The target is a tetratricopeptide repeat protein from Aquimarina, possibly a single domain of it.

Target sequence: MRNLFLLFSLTLLVSCKSDNSNNFLENHDHSKHINHKIRNKKAIEFYNKGVKLLKQQDLDSAKVYFYKSLKQEKNSIVLNELGTMALSKNNYQEALNYFNDGIKQEFEYWPSHINKSRTFILSSHFESAEQTLKSMLLKCESDYWKAYANLHLTYIYTNGILNCKKAKESANKAVFIKNDIELKNQYESIIKEKVKYCD

Starting nanobody, numbered sequentially along the chain: EVQLLESGGGLVQPGGSLRLSCAASGFILFFARMSWVRQAPGKGPEWVSAILGFSPYADYADSVKGRFTISRDNSKNTLYLQMNSLRAEDTAVYYCAKEVVSDGKNSLYRGQGTLVTVSS

This is the structural model for those sequences.
């Protein structure tokens, strides 16, 4: 709603719908489940420019605008973007620093927790990935984010820690993710392909 | 078990286009860093492109930048390589590969490959 509300303004509607970066990725839009927003007007403008450049894969320019945004207002949304950019370059420690800063800034900005655990997954630190998600789940009350965290735990238990009991438990807790039509097939693939080997 | 099945190769004239597909099973494509690697006849393997797990970020070898596009469809668990403006030197067997990090070291699990021949 916050970012989509800004996108529905005349200025944001014109600026956000014409770029061609959608050709590189599936649109997997978590925005319905994010209540956080950037409040400072200049910070929003710089953030939006950074996002557009990121979609065009101009990472150097995107980073400049994300720093300009942070100078106006420190916030977890921009810190999360910087973290994913660092992760894209295999800079795992830099990515963790950004995601940790995002968690310190706004603990209930759940994307930072997910991306922190993804950083641990990609660097084969599966127990650290597990702990990150369990800490998130202690405070998370969103059905969507709880299910998404449990989807990642299911991956961890079937690809890193290799624990069938925990894989089944987390898979059962991830069922709500099927309500997201873009993730439904991914959820069903994981359950059929990996959890079935546990019996 | 992890399986990668490449398809879409064939014979094409210089300047033409091909789209390679890589059907993945035994793991969730979205969670993995994936790459395309090619091996021309009589040469060693050459990295072509990679796409980071969880992320839209893609990276390309200089020799293919602006001509090739890596992408994935998470609903189909399939990786793609769109190849445009093909040249004779692009002739190779193309492999889809899953990156595996173990104890700080990277390795690749790859499929059987698909042959691309660029010839007039």
């Amino acid at each position: 709603m916050r970012n989509l509300f800004l996108l529905f303004s005349l200025t944001l509607l014109v600026s956000c719908k014409s770029d061609n970066s959608n050709n590189f990725l599936e649109n997997h839009d978590h925005s319905k489940h994010i209540n956080h927003k950037i409040r400072n007007k200049k910070a929003i403008e710089f953030y939006n420019k950074g996002v557009k450049l990121l979609k065009q894969q101009d990472l150097d320019s995107a980073k400049v605008y994300f720093y300009k945004s942070l100078k106006q207002e420190k916030n977890s949304i921009v810190l999360n973007e910087l973290g994913t950019m660092a992760l894209s370059k295999n800079n795992y420690q830099e990515a963790l620093n950004y995601f940790n800063d995002g968690i310190k800034q706004e603990f209930e900005y759940w994307p930072s927790h997910i991306n922190k655990s993804r950083t641990f997954i990609l660097s084969s630190h599966f127990e650290s990935a597990e702990q990150t998600l369990k800490s998130m789940l202690l405070k998370c009350e969103s059905d969507y984010w709880k299910a998404y965290a449990n989807l990642h735990l299911t991956y961890i238990y079937t690809n890193g820690i290799l624990n069938c009991k925990k894989a089944k438990e987390s898979a059962n807790k991830a069922v709500f993710i099927k309500n997201d039509i873009e993730l439904k097939n991914q959820y069903e693939s994981i359950i059929k392909e990996k959890v079935k080997y546990c019996d | 078990e992890v399986q990668l099945l490449e398809s879409g190769g064939g014979l094409v004239q210089p300047g033409g286009s091909l789209r390679l597909s890589c059907a993945a099973s035994g793991f969730i494509l979205f969670f993995a860093r994936m790459s395309w690697v090619r091996q021309a006849p009589g040469k060693g393997p050459e990295w072509v492109s990679a796409i980071l797990g969880f992320s839209p970020y893609a990276d390309y070898a200089d020799s293919v930048k602006g001509r090739f596009t890596i992408s994935r469809d998470n609903s189909k668990n399939t990786l793609y390589l769109q190849m445009n403006s093909l040249r004779a030197e692009d002739t190779a067997v193309y492999y889809c590969a899953k990156e595996v990090v173990s104890d700080g070291k990277n390795s690749l699990y790859r499929g059987q490959g698909t042959l691309v021949t660029v010839s007039s």

All structures and changes in binding described here are computational predictions rather than measurements.

Consider S102->L, in CDR3 of the binder. Relative to the starting design, the predicted affinity is neither appreciably raised nor lowered. S102 only grazes target S124, and the leucine finds no lasting partner, so its added hydrophobic surface appears to go unused. The pose shifts, and binder P56 and Y57 lose their contacts with target L25 and S88, respectively. The starting design is retained.

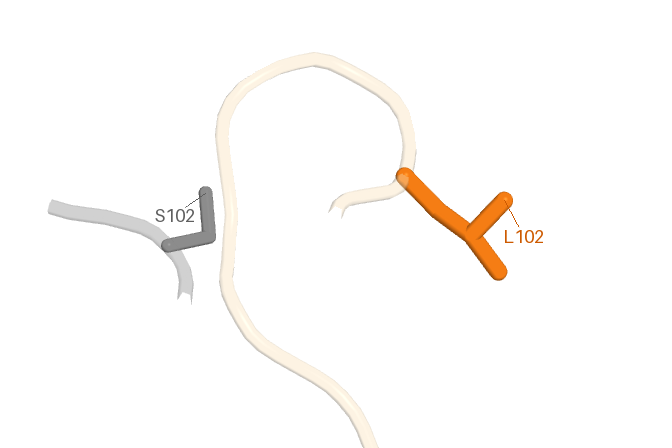
S102->L, with the old binder laid onto the new pose, the old side chain in gray and the new in orange; target residues, blue in close-ups, are too distant to appear here. Each close-up shows one of several predicted models, with close polar atoms joined by dashes; the description keeps to bonds found in a majority of the models.

The V101->Y variant, also altered in CDR3, is predicted to bind far more strongly than the starting design. Valine offers only a backbone hydrogen bond to target S124. Tyrosine keeps that bond and also lies against target Y92 and S123, which suggests that its ring reaches a surface that valine cannot. As the pose shifts, binder F31 gains target I121 and binder R33 engages target S88 and N90, while binder L52 leaves target S88 and binder F54 leaves target I121. The substitution is carried forward.

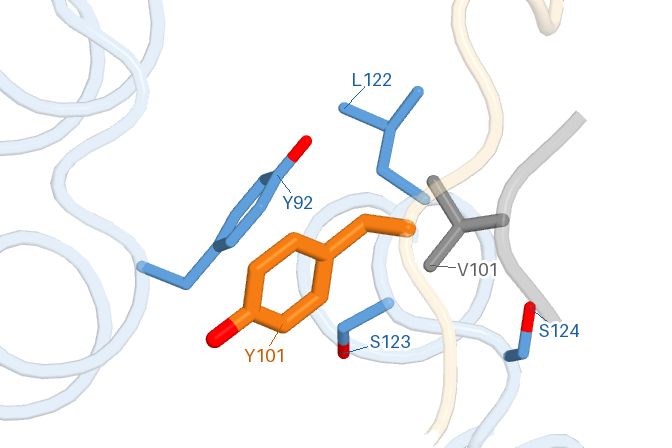
V101->Y, with target Y92, L122, S123 and S124.

Y101->I likely makes a far poorer binder than the best design so far. The tyrosine rests on target Y92 and S123, whereas the isoleucine variant cannot be placed on the target reliably. A branched aliphatic side chain is probably a poor replacement for a flat ring here, although this does not explain why valine supported a defined pose. Y101 stays.

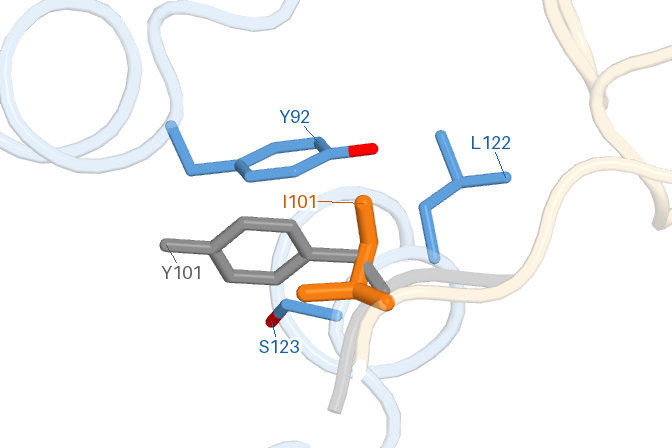
Y101->I, with target Y92, L122 and S123.

Owing to R33->N + P56->R, the modelled complex weakens. In CDR1, R33 hydrogen bonds to the backbone of target L87 and S88 and lies against N90, while the shorter asparagine only brushes target Y92 and L122. In CDR2, P56 contacts target F24, L25 and E26, of which arginine keeps just F24. The binder adopts a different pose. Losing the reach of R33 is a plausible cause, but the substitutions are not separated, and neither is kept.

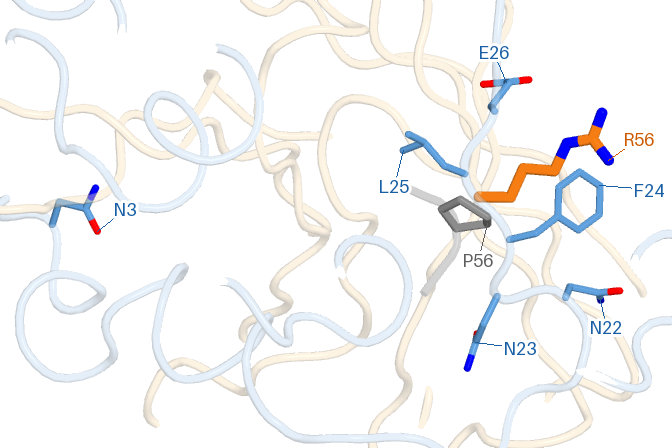
P56->R, with target residues including F24, L25 and E26.

With the best design so far as the baseline, Y57->W leaves predicted affinity about level. This CDR2 tyrosine contacts target F24, L54, T84 and S88 and hydrogen bonds to E81. In a shifted pose, tryptophan keeps target F24, L54 and S88 but exchanges the others for L59 and M85. Extra hydrophobic contact may offset the lost hydrogen bond. The substitution is not adopted.

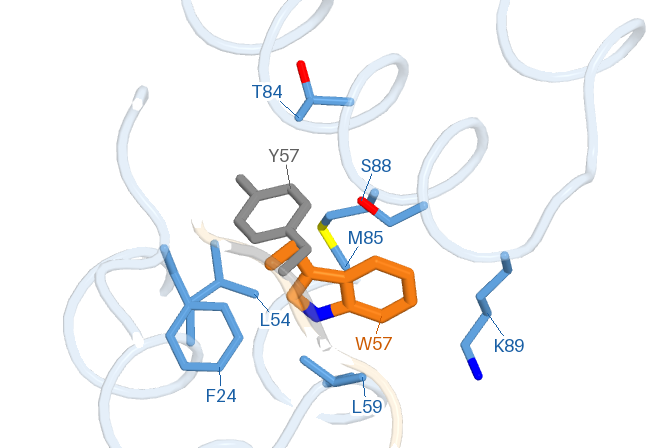
Y57->W, with target F24, L54, L59, T84, M85, S88 and K89.

G26->A + G53->P yields a binder expected to grip the target less firmly than the best design so far. Both glycines are marginal contacts, G26 in CDR1 near target K194 and G53 in CDR2 near target N27. The alanine backbone bonds to K194, and the proline meets target L122. However, the pose shifts, and although the binder picks up target F5 and F8, its F30, R33 and L52 lose their packing against target R118, N90 and L87, respectively. The loops may need the freedom of glycine at one or both sites, and both glycines remain.

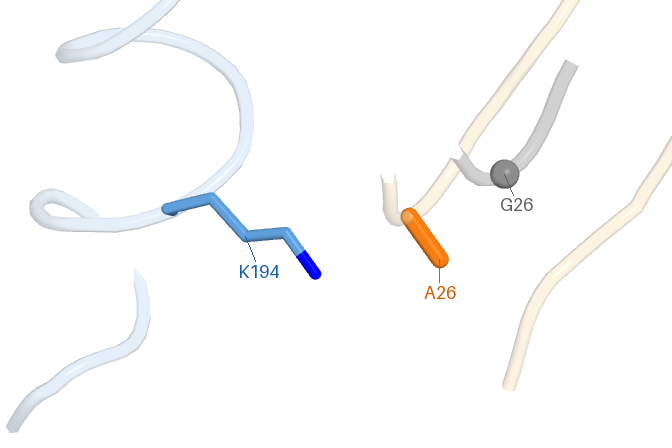
G26->A, with target K194.

Consider G53->D + Y57->V, both in CDR2. Relative to the best design so far, predicted affinity is greatly lowered. G53 lies at the edge of target N27, and Y57 covers the patch around target F24, L54 and S88, but the variant has no dependable pose to compare. Valine may be too small for that patch, or the loop may not accommodate a charged aspartate. The pair is discarded.

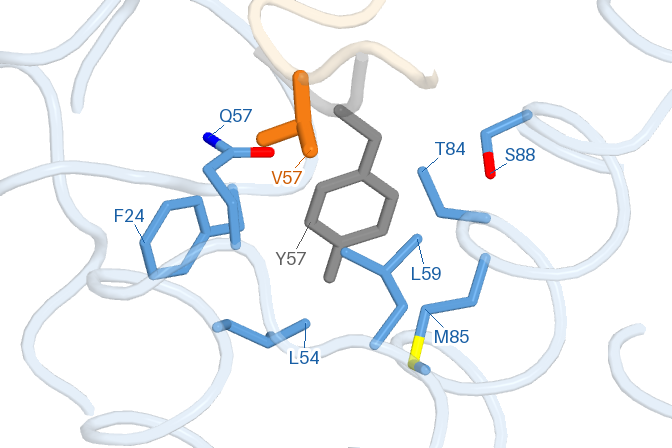
Y57->V, with the variant laid onto the earlier design's pose, near target F24, L54, T84 and S88.

The F31->L variant is predicted to bind far less strongly than the best design so far. F31, in CDR1, sits among the helical target residues I121, H152, Y155 and I190, and with leucine no reliable pose emerges. Since leucine is also hydrophobic, this single substitution suggests that the site favors the size and flat face of an aromatic ring. F31 is retained.

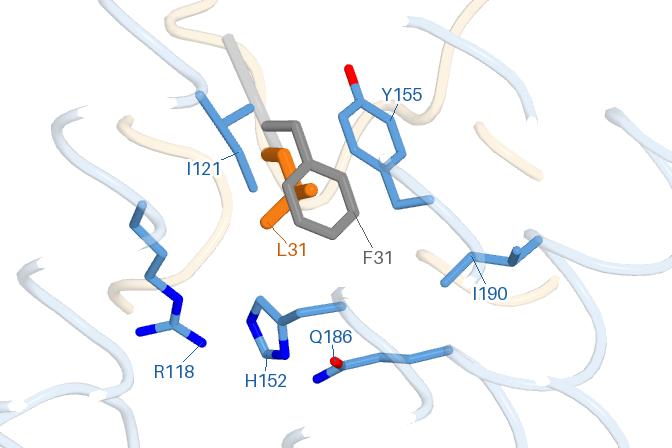
F31->L, with target residues including I121, H152, Y155 and I190.

F30->Y, in CDR1, likely gives a far poorer binder than the best design so far. Phenylalanine contacts target R118 and Q186, and tyrosine keeps only Q186. The pose shifts, so that target I121 passes from binder F31 to F54, binder L52 trades target L122 for S88, and binder F54 loses target L87. The added hydroxyl may be hard to fit at the tip of the ring, displacing the neighboring contacts. The substitution is rejected.

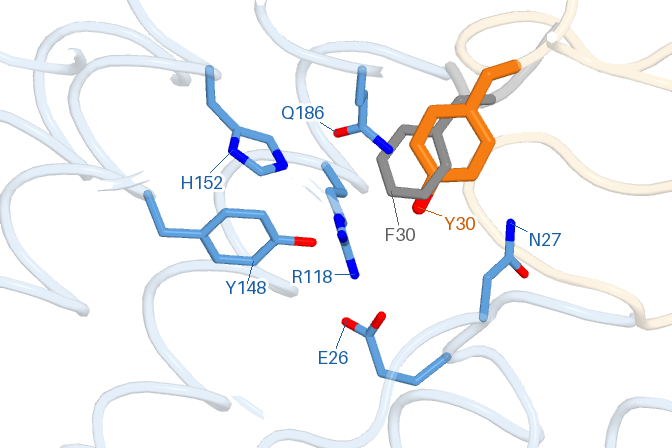
F30->Y, with target residues including R118, Y148, H152 and Q186.

Owing to I28->F + P56->R, the modelled complex strengthens. In CDR1, I28 touches target Y155 and I190, and the larger phenylalanine extends along the helix to S189, E193 and K194 as well. In CDR2, arginine gives up proline's contact with target E26 but stays against F24 and L25 and hydrogen bonds to the backbone of both. The bond to L25 runs between main chains, and may benefit from the amide hydrogen that proline lacks. Nearby, binder F54 and S55 gain bonds to the backbone of target N27 and L25, respectively, while binder F31 loses target I190. Either substitution could supply the improvement, and both are carried forward.

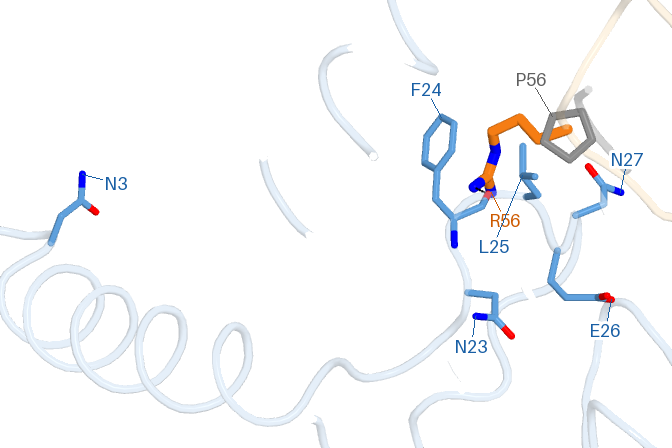
P56->R, with target residues including F24, L25, E26 and N27.

Against the best design so far, S55->Y keeps predicted affinity near baseline. The CDR2 serine bonds to the backbone of target L25, whereas tyrosine bonds to target E81 and rests against T84 and M85. Elsewhere, binder R33 and E99 lose their hydrogen bonds to target N90. Gains and losses appear to cancel, and S55 stays.

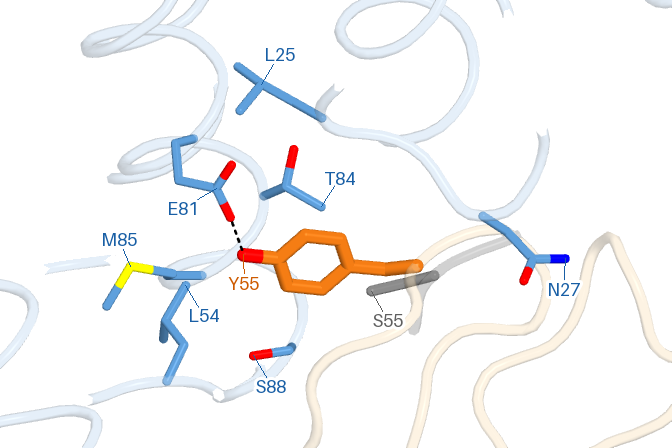
S55->Y, with target residues including L25, E81, T84 and M85.

N106->Q yields a binder expected to grip the target about as firmly as the best design so far. Either amide at this CDR3 position only skims target N90, so the extra methylene seems to reach nothing useful. Binder F31 regains target I190 without evident benefit, and the substitution is not kept.

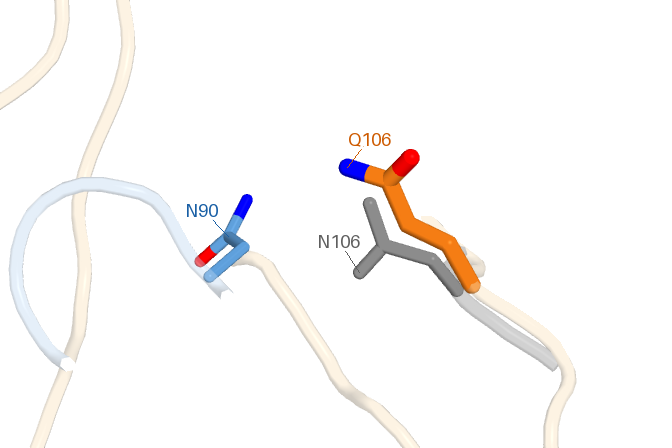
N106->Q, with target N90.

Consider L52->T + Y57->F, in CDR2. Predicted affinity is lowered relative to the best design so far. L52 lies against target L87, S88 and L122, while threonine keeps only S88, adding a bond to its backbone. At binder position 57, phenylalanine retains target L59 and S88 but exchanges L25 for K89. The pose shifts, separating binder F54 from target L87 and binder Y60 from target Q57. Reduced cover of the target leucines may be the cost, although neither substitution is tested alone. Both are dropped.

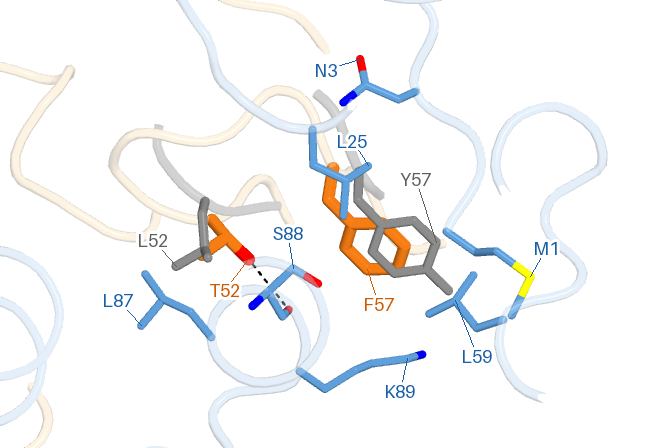
L52->T + Y57->F, with target residues including L25, L59, L87, S88 and K89.

The F30->N + E99->H variant is predicted to bind about as strongly as the best design so far. Asparagine loses the ring's contact with target R118 but stays against Q186 and hydrogen bonds to it. In CDR3, histidine gives up the bond from E99 to target N90 and finds no stable replacement. Neither lost contact seems essential in this setting, so the earlier penalty for F30->Y may reflect bulk more than separation from target R118. The pair is not adopted.

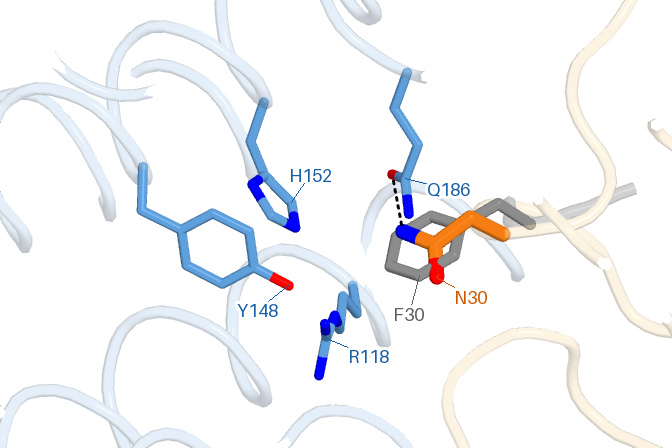
F30->N, with target R118, Y148, H152 and Q186.

F54->S + R56->I likely produces a far poorer binder than the best design so far. F54 contacts target L87, R118 and L122 and shares a main-chain hydrogen bond with N27, of which serine preserves only the R118 contact. Isoleucine loses the bonds from R56 to target F24 and L25 and merely skirts that loop. CDR2 thus gives up both hydrophobic packing and backbone bonding, and either loss could account for the result. F54 and R56 remain.

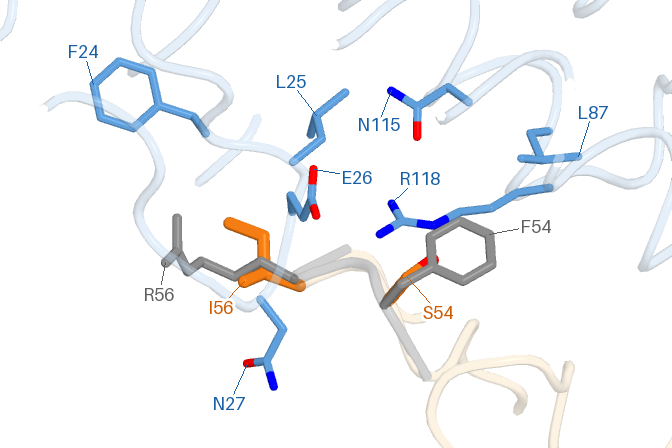
F54->S + R56->I, with target residues including F24, L25, N27, L87 and R118.

Owing to F31->I + R56->Y, the computed complex weakens. Isoleucine keeps target I121 and Y155 but loses H152, consistent with a preference for a ring at binder position 31. Tyrosine leaves the arginine's partners, target F24 and L25, to lie against N27 and bond to its backbone. In the shifted pose, binder G53 also bonds to target N27, but these gains apparently fall short. The loss cannot be assigned to one substitution, and neither is kept.

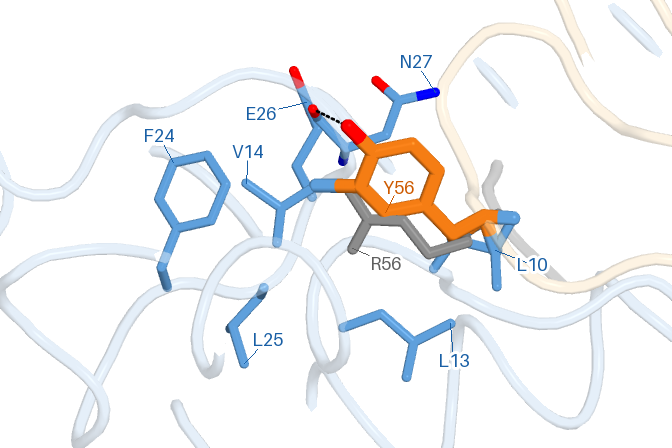
R56->Y, with target residues including F24, L25, E26 and N27.

With the best design so far as the baseline, L52->D + R56->L sharply lowers predicted affinity. Aspartate loses target L122 and scarcely reaches L87 and S88, a largely nonpolar patch that probably suits a charge poorly. Leucine at binder position 56 makes no persistent contact in place of those with target F24 and L25. The pose shifts, and although binder Y57 gains target E81 and T84, binder F54 and S55 lose their bonds to the target backbone. The pair is rejected.

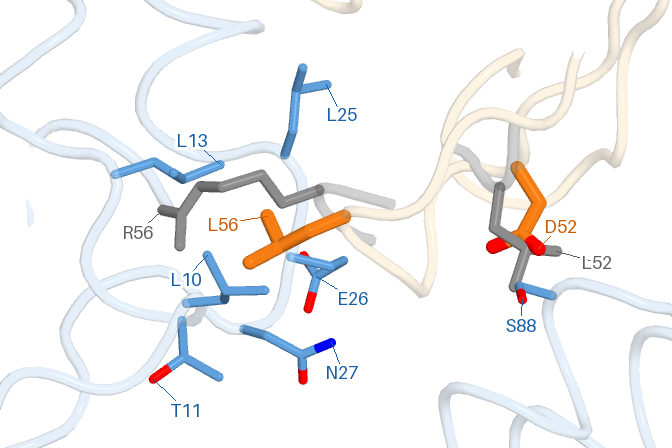
L52->D + R56->L, with target residues including L25, E26, N27 and S88.

R56->N yields a binder expected to grip the target far less firmly than the best design so far. The arginine's packing and backbone bonds at target F24 and L25 give way to a hydrogen bond with target N3. Binder F28, F54 and Y60 also lose contacts, while F31 and S75 gain some. This single substitution shows that position 56 matters in this design. Because asparagine also has a backbone amide hydrogen, the long arginine side chain probably helps hold the target loop. R56 is retained.

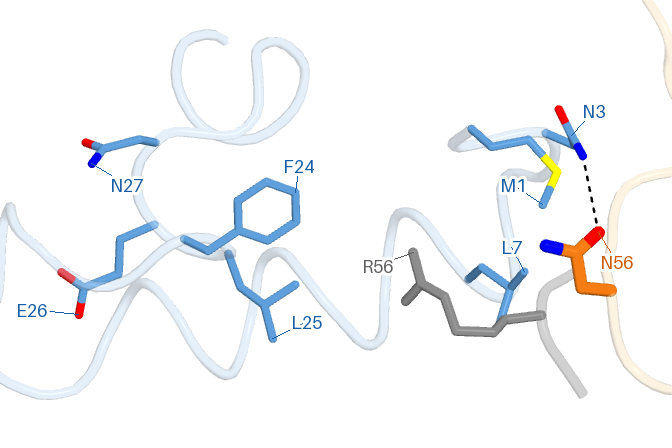
R56->N, with target residues including N3, F24, L25 and N27.

The best design overall carries I28->F + P56->R + V101->Y. It is predicted to bind far more strongly than the starting nanobody, and its interface is modelled with confidence.

Final sequence: EVQLLESGGGLVQPGGSLRLSCAASGFFLFFARMSWVRQAPGKGPEWVSAILGFSRYADYADSVKGRFTISRDNSKNTLYLQMNSLRAEDTAVYYCAKEVYSDGKNSLYRGQGTLVTVSS

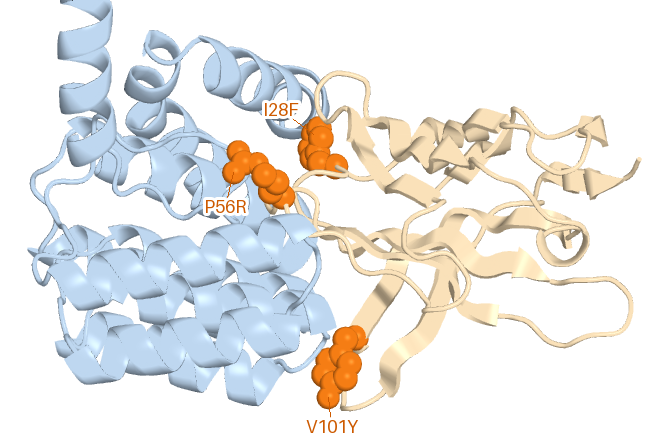
The whole final complex, with the target in pale blue, the binder in pale orange and the side chains from I28->F + P56->R + V101->Y as orange spheres.

The predictions favor a binder that lays aromatic side chains against the target's helices. The clearest cases are binder Y101, against target Y92 and S123, and binder F31, among target I121, H152 and Y155, since a lone aliphatic substitution at either is very costly. Binder F28 extends this surface toward target I190 and K194, although its benefit is seen only together with R56.

In CDR2, the predictions favor arginine at position 56, along the backbone of target F24 and L25. Paired substitutions also suggest keeping hydrophobic L52 and F54 over target L87 and L122, glycine at binder position 53, and the long R33 of CDR1 beside target S88 and N90. Binder position 57 accepts either tyrosine or tryptophan, and the substitutions tried at 55, 102 and 106 make little difference. The changes to avoid are removing the rings at binder positions 31 and 101, placing tyrosine at 30 or asparagine at 56, and, less certainly, introducing small polar or acidic residues at 52 to 54. A new hydrogen bond is not in itself expected to improve binding when it comes at the expense of existing packing.